Student: The target is an HdeA/HdeB family protein from Stappia, possibly a single domain of it: MICRTMIAAATGLVLSASSLLAMPDASTMKRLETVAFYIGAIDHCRIDVETDRLEAYFLKYDALEPVTWGAVERAMSQGAFIRHQPGSSHCGLVERIMRAEGIID

The starting binder is a nanobody, numbered sequentially along its chain: EVQLVESGGGLVQPGRSLTLSCAASGSKRFYLHMGWYRQAPGKQRELVAAIRLPRTEYADSVKGRFTISRDNAKNSIYLQMNSLRPEDTALYYCARRSLGPDGTMYWGQGTQVTVSS

This is the structural model for those sequences.
């Protein structure tokens, strides 16, 4: 299923560059994992997040690709591991990050 | 507290259809993993259909006959059940799974579906 959108012009090693374009770069991946960690806390922090907004966020960063999603899901599980009280400083940070990332208003 | 409220169950003849609804009350909280489970008398509770991003999952016994869907604006999921059979008779539960390693399940009270002549 080769798509004509990305054609390597040089060698077979340049085809690896086309594969890298299908994955987030390292800085985007770190951002996704960091934000996903805090998304893991939205339930126990009782932060209202509309599902469409969160899905849109994941689509924006191609986070639904299988390999990327595995890392995102793992990060969310890690963020959910220690449960914080609503109103705590941690949950306040979660809320601020969700707002900064455009996940909530 | 979030409450899951099922509706749409009933007594139907084999071959007919039913639509189950489940509303998640208590706010617009994020529900990444929601689904339908069922428990027949004397049997263990089993998955019927679930939405778990990025996938939708179905039990083999219902594939092609049942369809799960979600309406995020109404904070609801639905189960369209076609070509119902007597073996589909069960108490049907709406459920959501919390994020985290324990994966705590939150259950509704259930709605009875009985398929009988």
């Amino acid at each position: 299923m080769i798509c004509r959108t990305m054609i390597a012009a040089a060698t077979g090693l340049v085809l690896s560059a086309s594969s890298l374009l299908a994955m987030p770069d390292a800085s985007t991946m770190k951002r996704l994992e960091t934000v996903a960690f805090y998304i893991g806390a939205i339930d126990h922090c009782r932060i209202d997040v509309e599902t469409d907004r969160l899905e849109a966020y994941f689509l924006k960063y191609d986070a639904l690709e299988p390999v990327t999603w595995g890392a995102v899901e793992r990060a969310m599980s890690q963020g959910a591991f220690i449960r914080h009280q609503p109103g705590s400083s941690h949950c306040g940070l979660v809320e601020r990050i969700m707002r900064a990332e455009g996940i909530i208003d | 507290e979030v409450q899951l409220v099922e509706s749409g169950g009933g007594l139907v003849q084999p071959g007919r259809s039913l639509t189950l609804s489940c509303a998640a009350s208590g706010s617009k909280r994020f529900y990444l993993h929601m689904g339908w489970y069922r428990q027949a008398p004397g049997k263990q509770r089993e998955l019927v259909a679930a939405i778990r991003l990025p996938r939708t999952e179905y039990a083999d016994s219902v594939k092609g006959r049942f369809t799960i869907s979600r309406d995020n604006a109404k904070n609801s999921i639905y189960l369209q059940m076609n070509s119902l059979r007597p073996e589909d008779t069960a108490l049907y539960y709406c459920a959501r799974r919390s994020l985290g390693p324990d994966g705590t399940m939150y259950w509704g009270q259930g709605t009875q579906v009985t398929v009988s002549s």

Where does it sit?

Tutor: On a mostly helical site, where the target's hydrophobic Ile42, Leu54, Phe58, Trp69 and Met76 lie among its acidic Asp43, Asp52, Glu55 and Glu73. All structures and binding effects here are computed, not measured.

Student: What do Phe30Pro and Tyr31Phe do in CDR1?

Tutor: Computed binding goes down. Phe30 originally rests against target Ile42 and Leu54, with a backbone hydrogen bond to Val49, while Tyr31 grazes target Thr51. The candidate has no reliable pose, and neither substitution can be blamed alone.

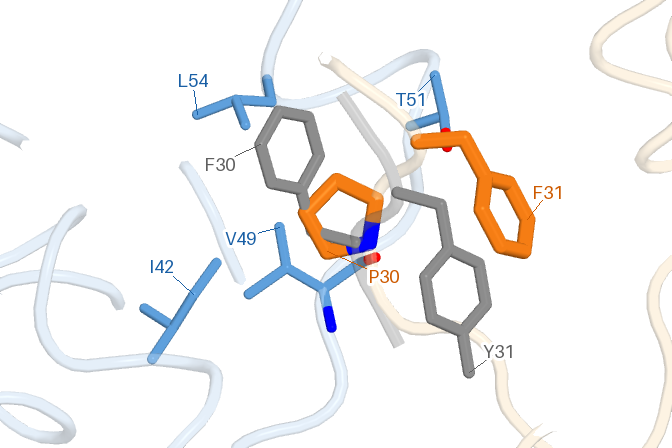
Phe30Pro and Tyr31Phe, with old side chains gray, new ones orange, and target Ile42, Val49, Thr51 and Leu54 blue. The close-ups each come from a single predicted structure, whose polar contacts are dashed; the description keeps to bonds found in a majority of the models.

Student: And Arg29Val in CDR1 with Leu99Thr in CDR3?

Tutor: The pair underperforms in silico. Arg29 only brushes target Asp48 and Val49, as Leu99 does the patch around target Met76. With no dependable new pose, the cause is unclear.

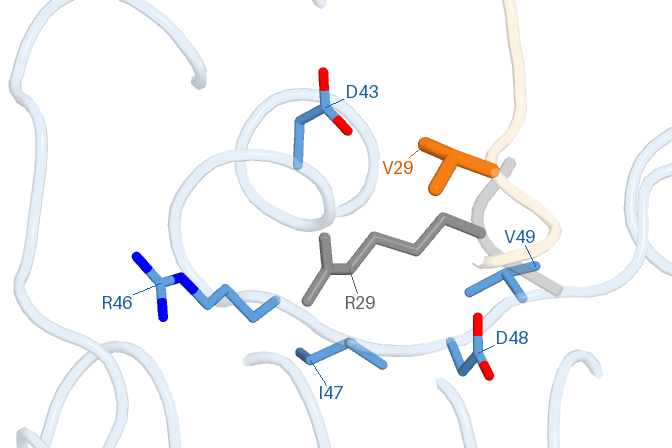
Arg29Val with target Asp43, Asp48 and Val49.

Student: What about Leu53Val in CDR2?

Tutor: It is predicted to impair binding. Leu53 lies against target Glu55 and Trp69, its backbone hydrogen-bonding to the latter. Shorter, beta-branched valine may not reach as well, though its placement is uncertain.

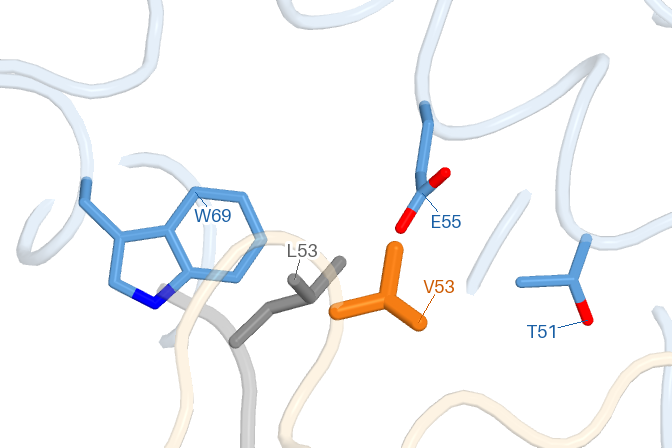
Leu53Val with target Glu55 and Trp69.

Student: Tyr106Arg, in CDR3?

Tutor: Predicted binding is essentially unchanged. Neither side chain keeps steady contact with the target, so the starting design remains the running best.

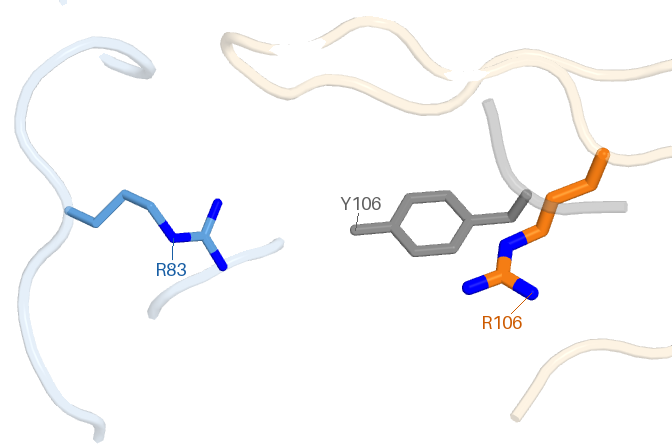
Tyr106Arg with target Arg83.

Student: Suppose Leu99Gln accompanies Tyr106Gln?

Tutor: Computed binding stays about level. Gln99 keeps leucine's light touch on target Gly40 and Ala80 but not Ile39 or Met76, and Gln106 stays unengaged. Those faint contacts seem dispensable.

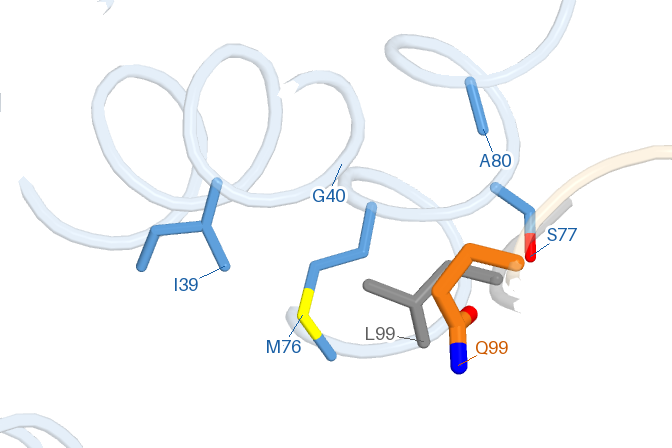
Leu99Gln with target Ile39, Gly40, Met76 and Ala80.

Student: How does Tyr31Leu fare?

Tutor: It is predicted to bind about equally. Either residue just grazes target Thr51, suggesting the ring is unnecessary. Binder Leu53 meanwhile trades target Glu55 for Phe58.

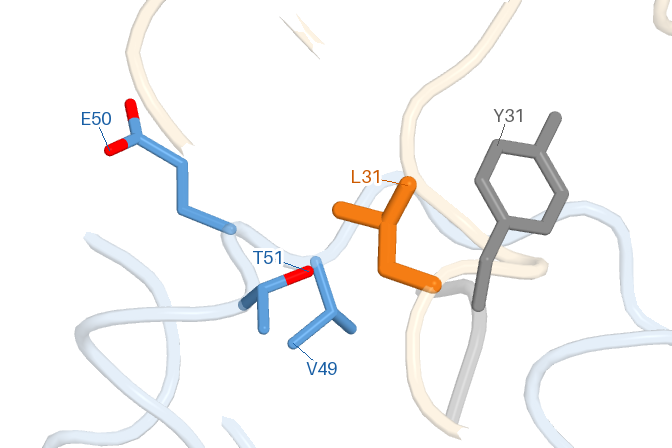
Tyr31Leu with target Val49, Glu50 and Thr51.

Student: And Pro54Met in CDR2 with Ser98Gly in CDR3?

Tutor: Predicted binding hardly moves. Met54 exchanges proline's contact with target Trp69 for Glu55, Phe58 and Leu64, and Gly98 still skims target Asp43. Binder Arg29 and Arg55 gain packing, but Phe30 leaves target Ile42 and Leu54, so gains and losses may cancel.

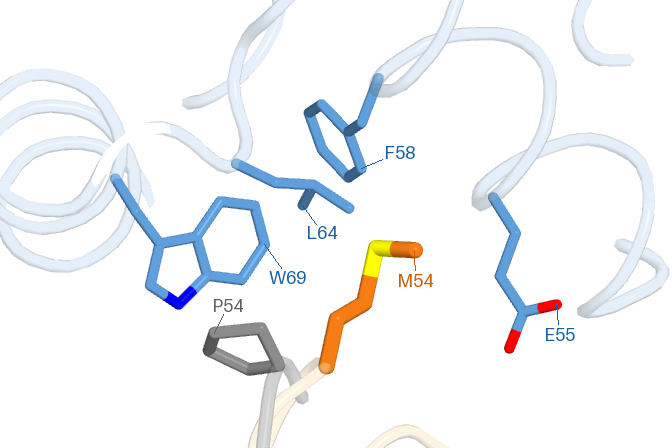
Pro54Met with target Glu55, Phe58, Leu64 and Trp69.

Student: What of Lys28Phe in CDR1 with Pro54Trp?

Tutor: This candidate is predicted to bind more weakly. Beforehand, Lys28 brushes target Asp48 and Pro54 meets target Trp69. Either bulky ring might fit poorly, but no trustworthy pose shows which.

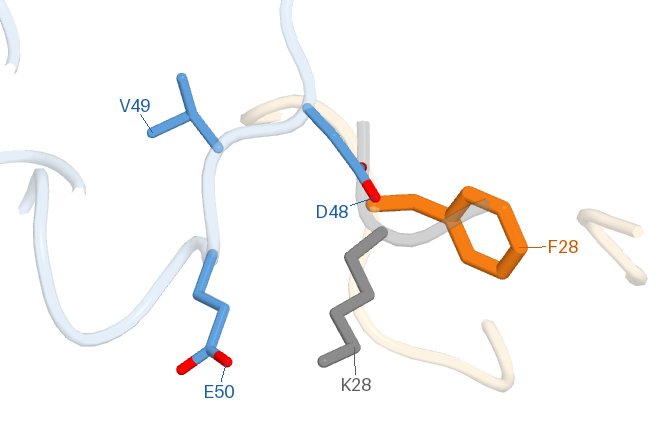
Lys28Phe with target Asp48, Val49 and Glu50.

Student: Phe30Met?

Tutor: Computed binding is about the same. Methionine still nestles against target Ile42 and Leu54, although the backbone bond to Val49 disappears. A flexible hydrophobic chain can apparently stand in for the ring.

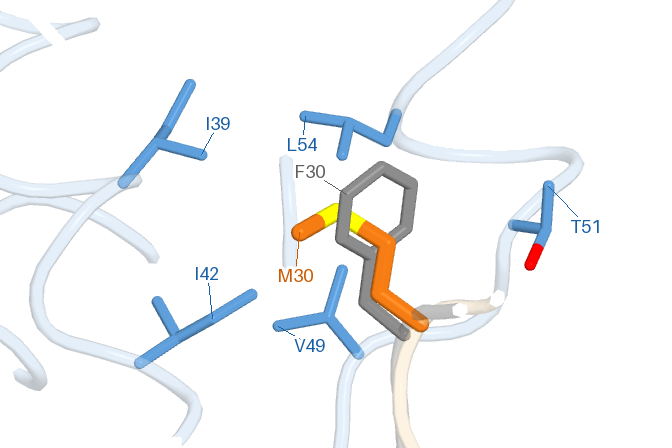
Phe30Met with target Ile42, Val49 and Leu54.

Student: How about Arg29Tyr with Gly100Leu in CDR3?

Tutor: Predicted binding is reduced. Both original residues make only glancing contacts, Gly100 with target Ser77 and Ala80. Lost charge or loop flexibility could matter, but the candidate cannot be placed confidently.

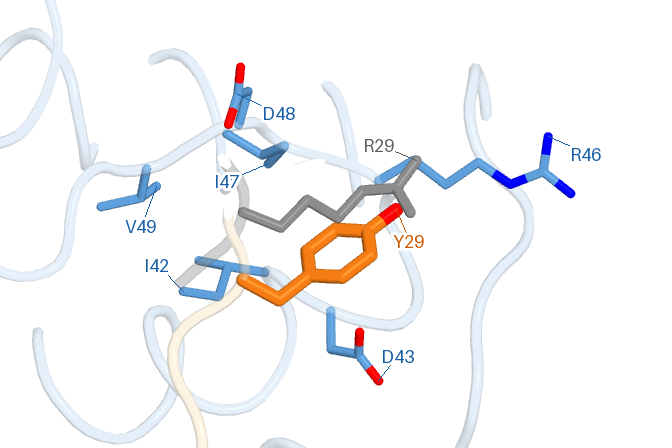
Arg29Tyr with target Asp43, Asp48 and Val49.

Student: And Leu99Asp alone?

Tutor: Computed binding goes down. Leu99 borders a largely nonpolar target patch of Ile39, Gly40, Met76 and Ala80. No reliable pose emerges, but since neutral glutamine is tolerated, negative charge is a plausible problem.

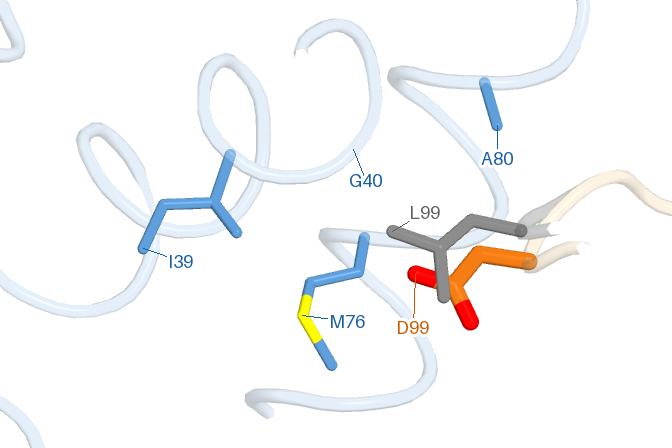
Leu99Asp with target Ile39, Gly40, Met76 and Ala80.

Student: What does Phe30His do?

Tutor: It is predicted to improve binding, and becomes the running best. His30 keeps the contact with target Leu54 and the backbone bond to Val49, gives up Ile42, and hydrogen-bonds to Asp43. Its ring can both pack and donate a hydrogen bond, which probably suits this acidic rim. Framework Asn72 also gains a hydrogen bond to target Glu55.

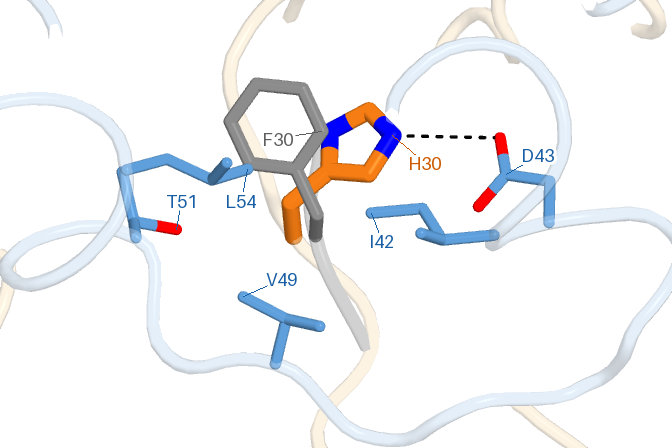
Phe30His with target Ile42, Asp43, Val49 and Leu54.

Student: On that background, Ser98Arg?

Tutor: It underperforms in silico. Where serine only skims target Asp43, Arg98 forms a salt bridge, but binder Arg96 loses its own bridge to that residue. Arg98 also approaches target Arg83, so it may merely swap bridges while adding repulsion.

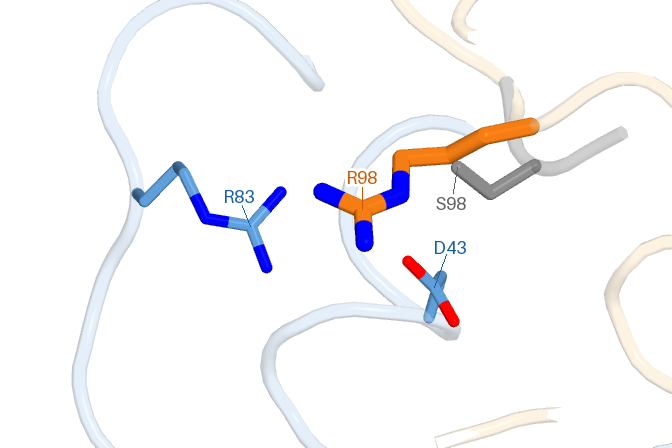
Ser98Arg with target Asp43 and Arg83.

Student: And Lys28Arg with Pro54Gly?

Tutor: Computed binding goes up, and both are carried forward. Arg28 loses lysine's contact with target Asp48. Gly54 gives up proline's packing against target Leu64 and Trp69 for a backbone hydrogen bond to Glu55. Binder Leu32 now reaches target Phe58, and Leu53 target Ala63. Glycine may let CDR2 settle differently, but neither substitution is tested alone.

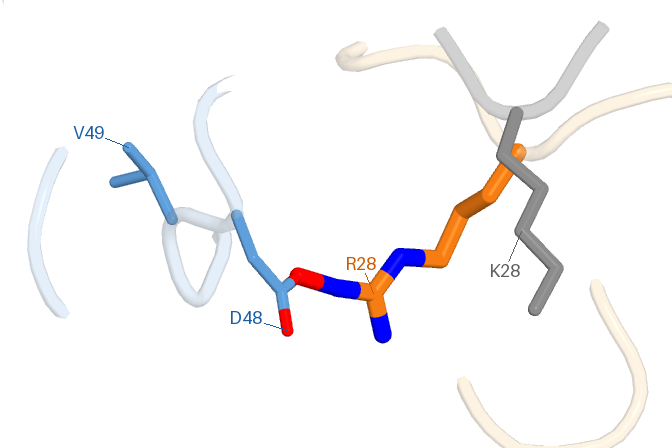
Lys28Arg with target Asp48 and Val49, the old binder laid onto the new pose.

Student: What happens with the reversal, His30Phe?

Tutor: Predicted binding is greatly reduced. In the running best, His30 hydrogen-bonds to target Asp43 and the Val49 backbone. Phenylalanine retains packing against target Ile42 and Leu54 but none of these bonds. The pose shifts and the new Leu32, Leu53 and Gly54 contacts vanish, suggesting that histidine anchors the binder's arrangement.

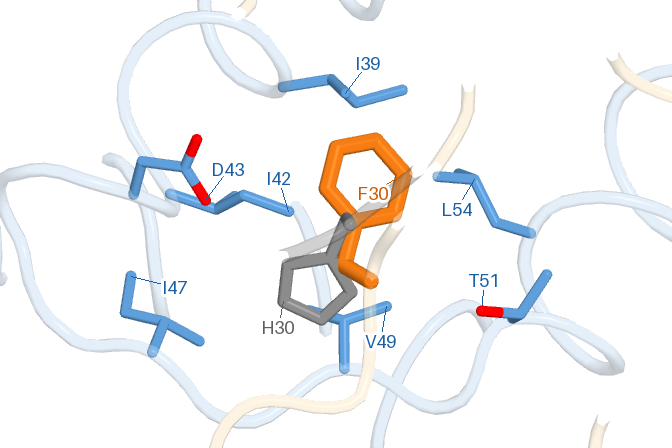
His30Phe with target Ile42, Asp43, Val49 and Leu54.

Student: Arg55Ser, in CDR2?

Tutor: The candidate is predicted to bind far more weakly. Arg55 lies along target Leu59 and Leu64, whereas serine holds no steady contact. The pose moves, and binder Leu32 and Leu53 lose target Phe58 and Ala63 respectively. Arginine's long aliphatic stem probably supplies packing that serine cannot.

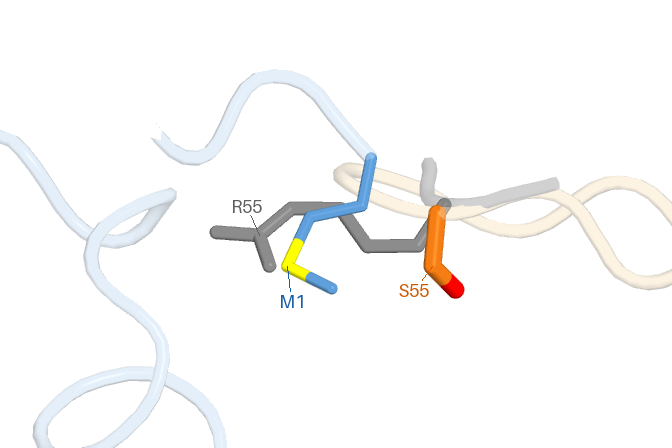
Arg55Ser with target Met1, the old binder laid onto the new pose.

Student: How does His30Pro compare?

Tutor: It is predicted to impair binding. Proline fits against target Ile42, Thr51 and Leu54 but, lacking any donor, loses histidine's hydrogen bonds. A new salt bridge from binder Arg29 to target Asp43 apparently fails to compensate.

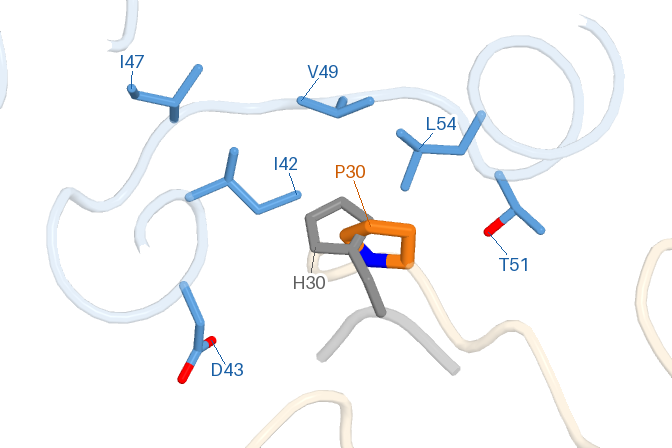
His30Pro with target Ile42, Asp43, Thr51 and Leu54.

Student: And Arg29Tyr with His30Trp?

Tutor: Computed binding drops sharply, with no credible pose. Tryptophan may be too large to reproduce histidine's bonds to target Asp43 and Val49. However, Arg29, which brushes that aspartate, changes too, so the blame cannot be divided.

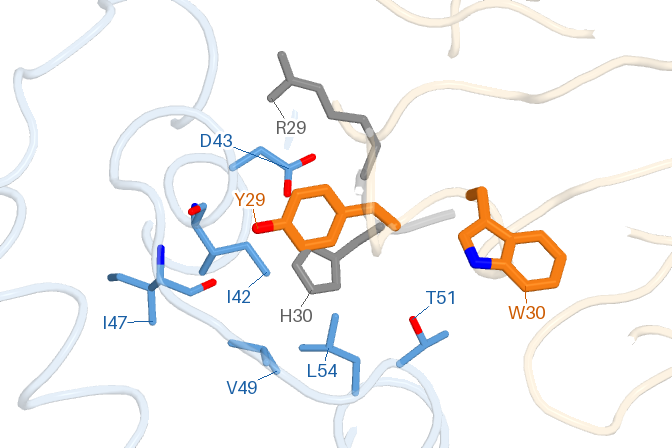
His30Trp and Arg29Tyr with target Ile42, Asp43 and Val49, the variant laid onto the earlier design's pose.

Student: What about Asp102Pro in CDR3?

Tutor: Predicted binding is improved, making this the running best. Both residues merely graze target Ser77, so contacts do not explain it. Proline might stiffen the loop, or removing a negative charge might suit this acidic site.

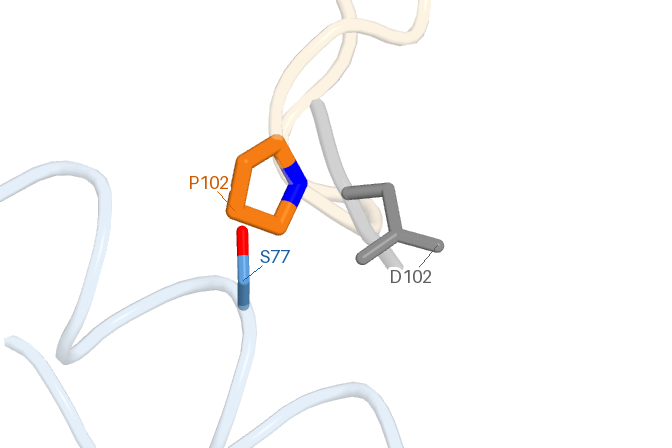
Asp102Pro with target Ser77.

Student: Which design is best overall?

Tutor: The one carrying Lys28Arg, Phe30His, Pro54Gly and Asp102Pro. It is predicted to bind far more tightly than the start, with moderate confidence in the modelled interface: EVQLVESGGGLVQPGRSLTLSCAASGSRRHYLHMGWYRQAPGKQRELVAAIRLGRTEYADSVKGRFTISRDNAKNSIYLQMNSLRPEDTALYYCARRSLGPPGTMYWGQGTQVTVSS

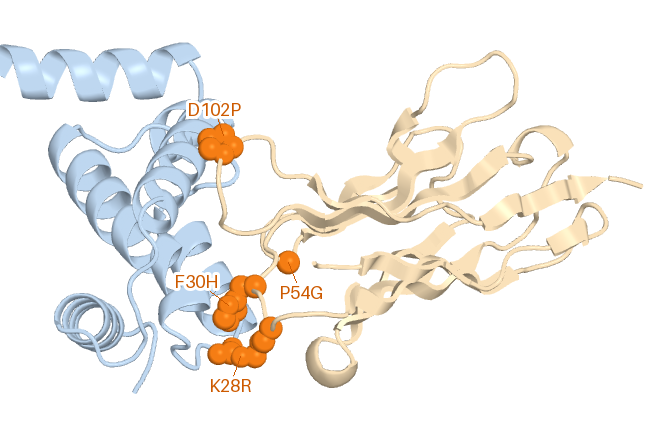
The final complex, with the target pale blue, the binder pale orange and side chains that differ from the start as orange spheres.

Student: So what does this target want from a binder?

Tutor: In CDR1, the predictions favor histidine at position 30, a compact ring that packs against target Ile42 and Thr51 while hydrogen-bonding to Asp43 and the Val49 backbone. Binder leucines cover the hydrophobic surface: Leu32 and Leu53 share target Phe58 and Trp69, and Leu99 meets target Ile42 and Met76. In CDR2, the favored arrangement has glycine at 54, its backbone bonded to target Glu55, and a long side chain at 55 against target Leu59 and Leu64. Arginines answer the surrounding acids, framework Arg70 pairing with target Asp52 and Glu55, and CDR3 Arg97 with target Glu73. Proline is preferred to aspartate at binder position 102.

On the binder, the predictions disfavor losing the hydrogen bonds at 30, shortening 53 or 55, placing a negative charge at 99, or adding an arginine at 98 near the target's own positive charge.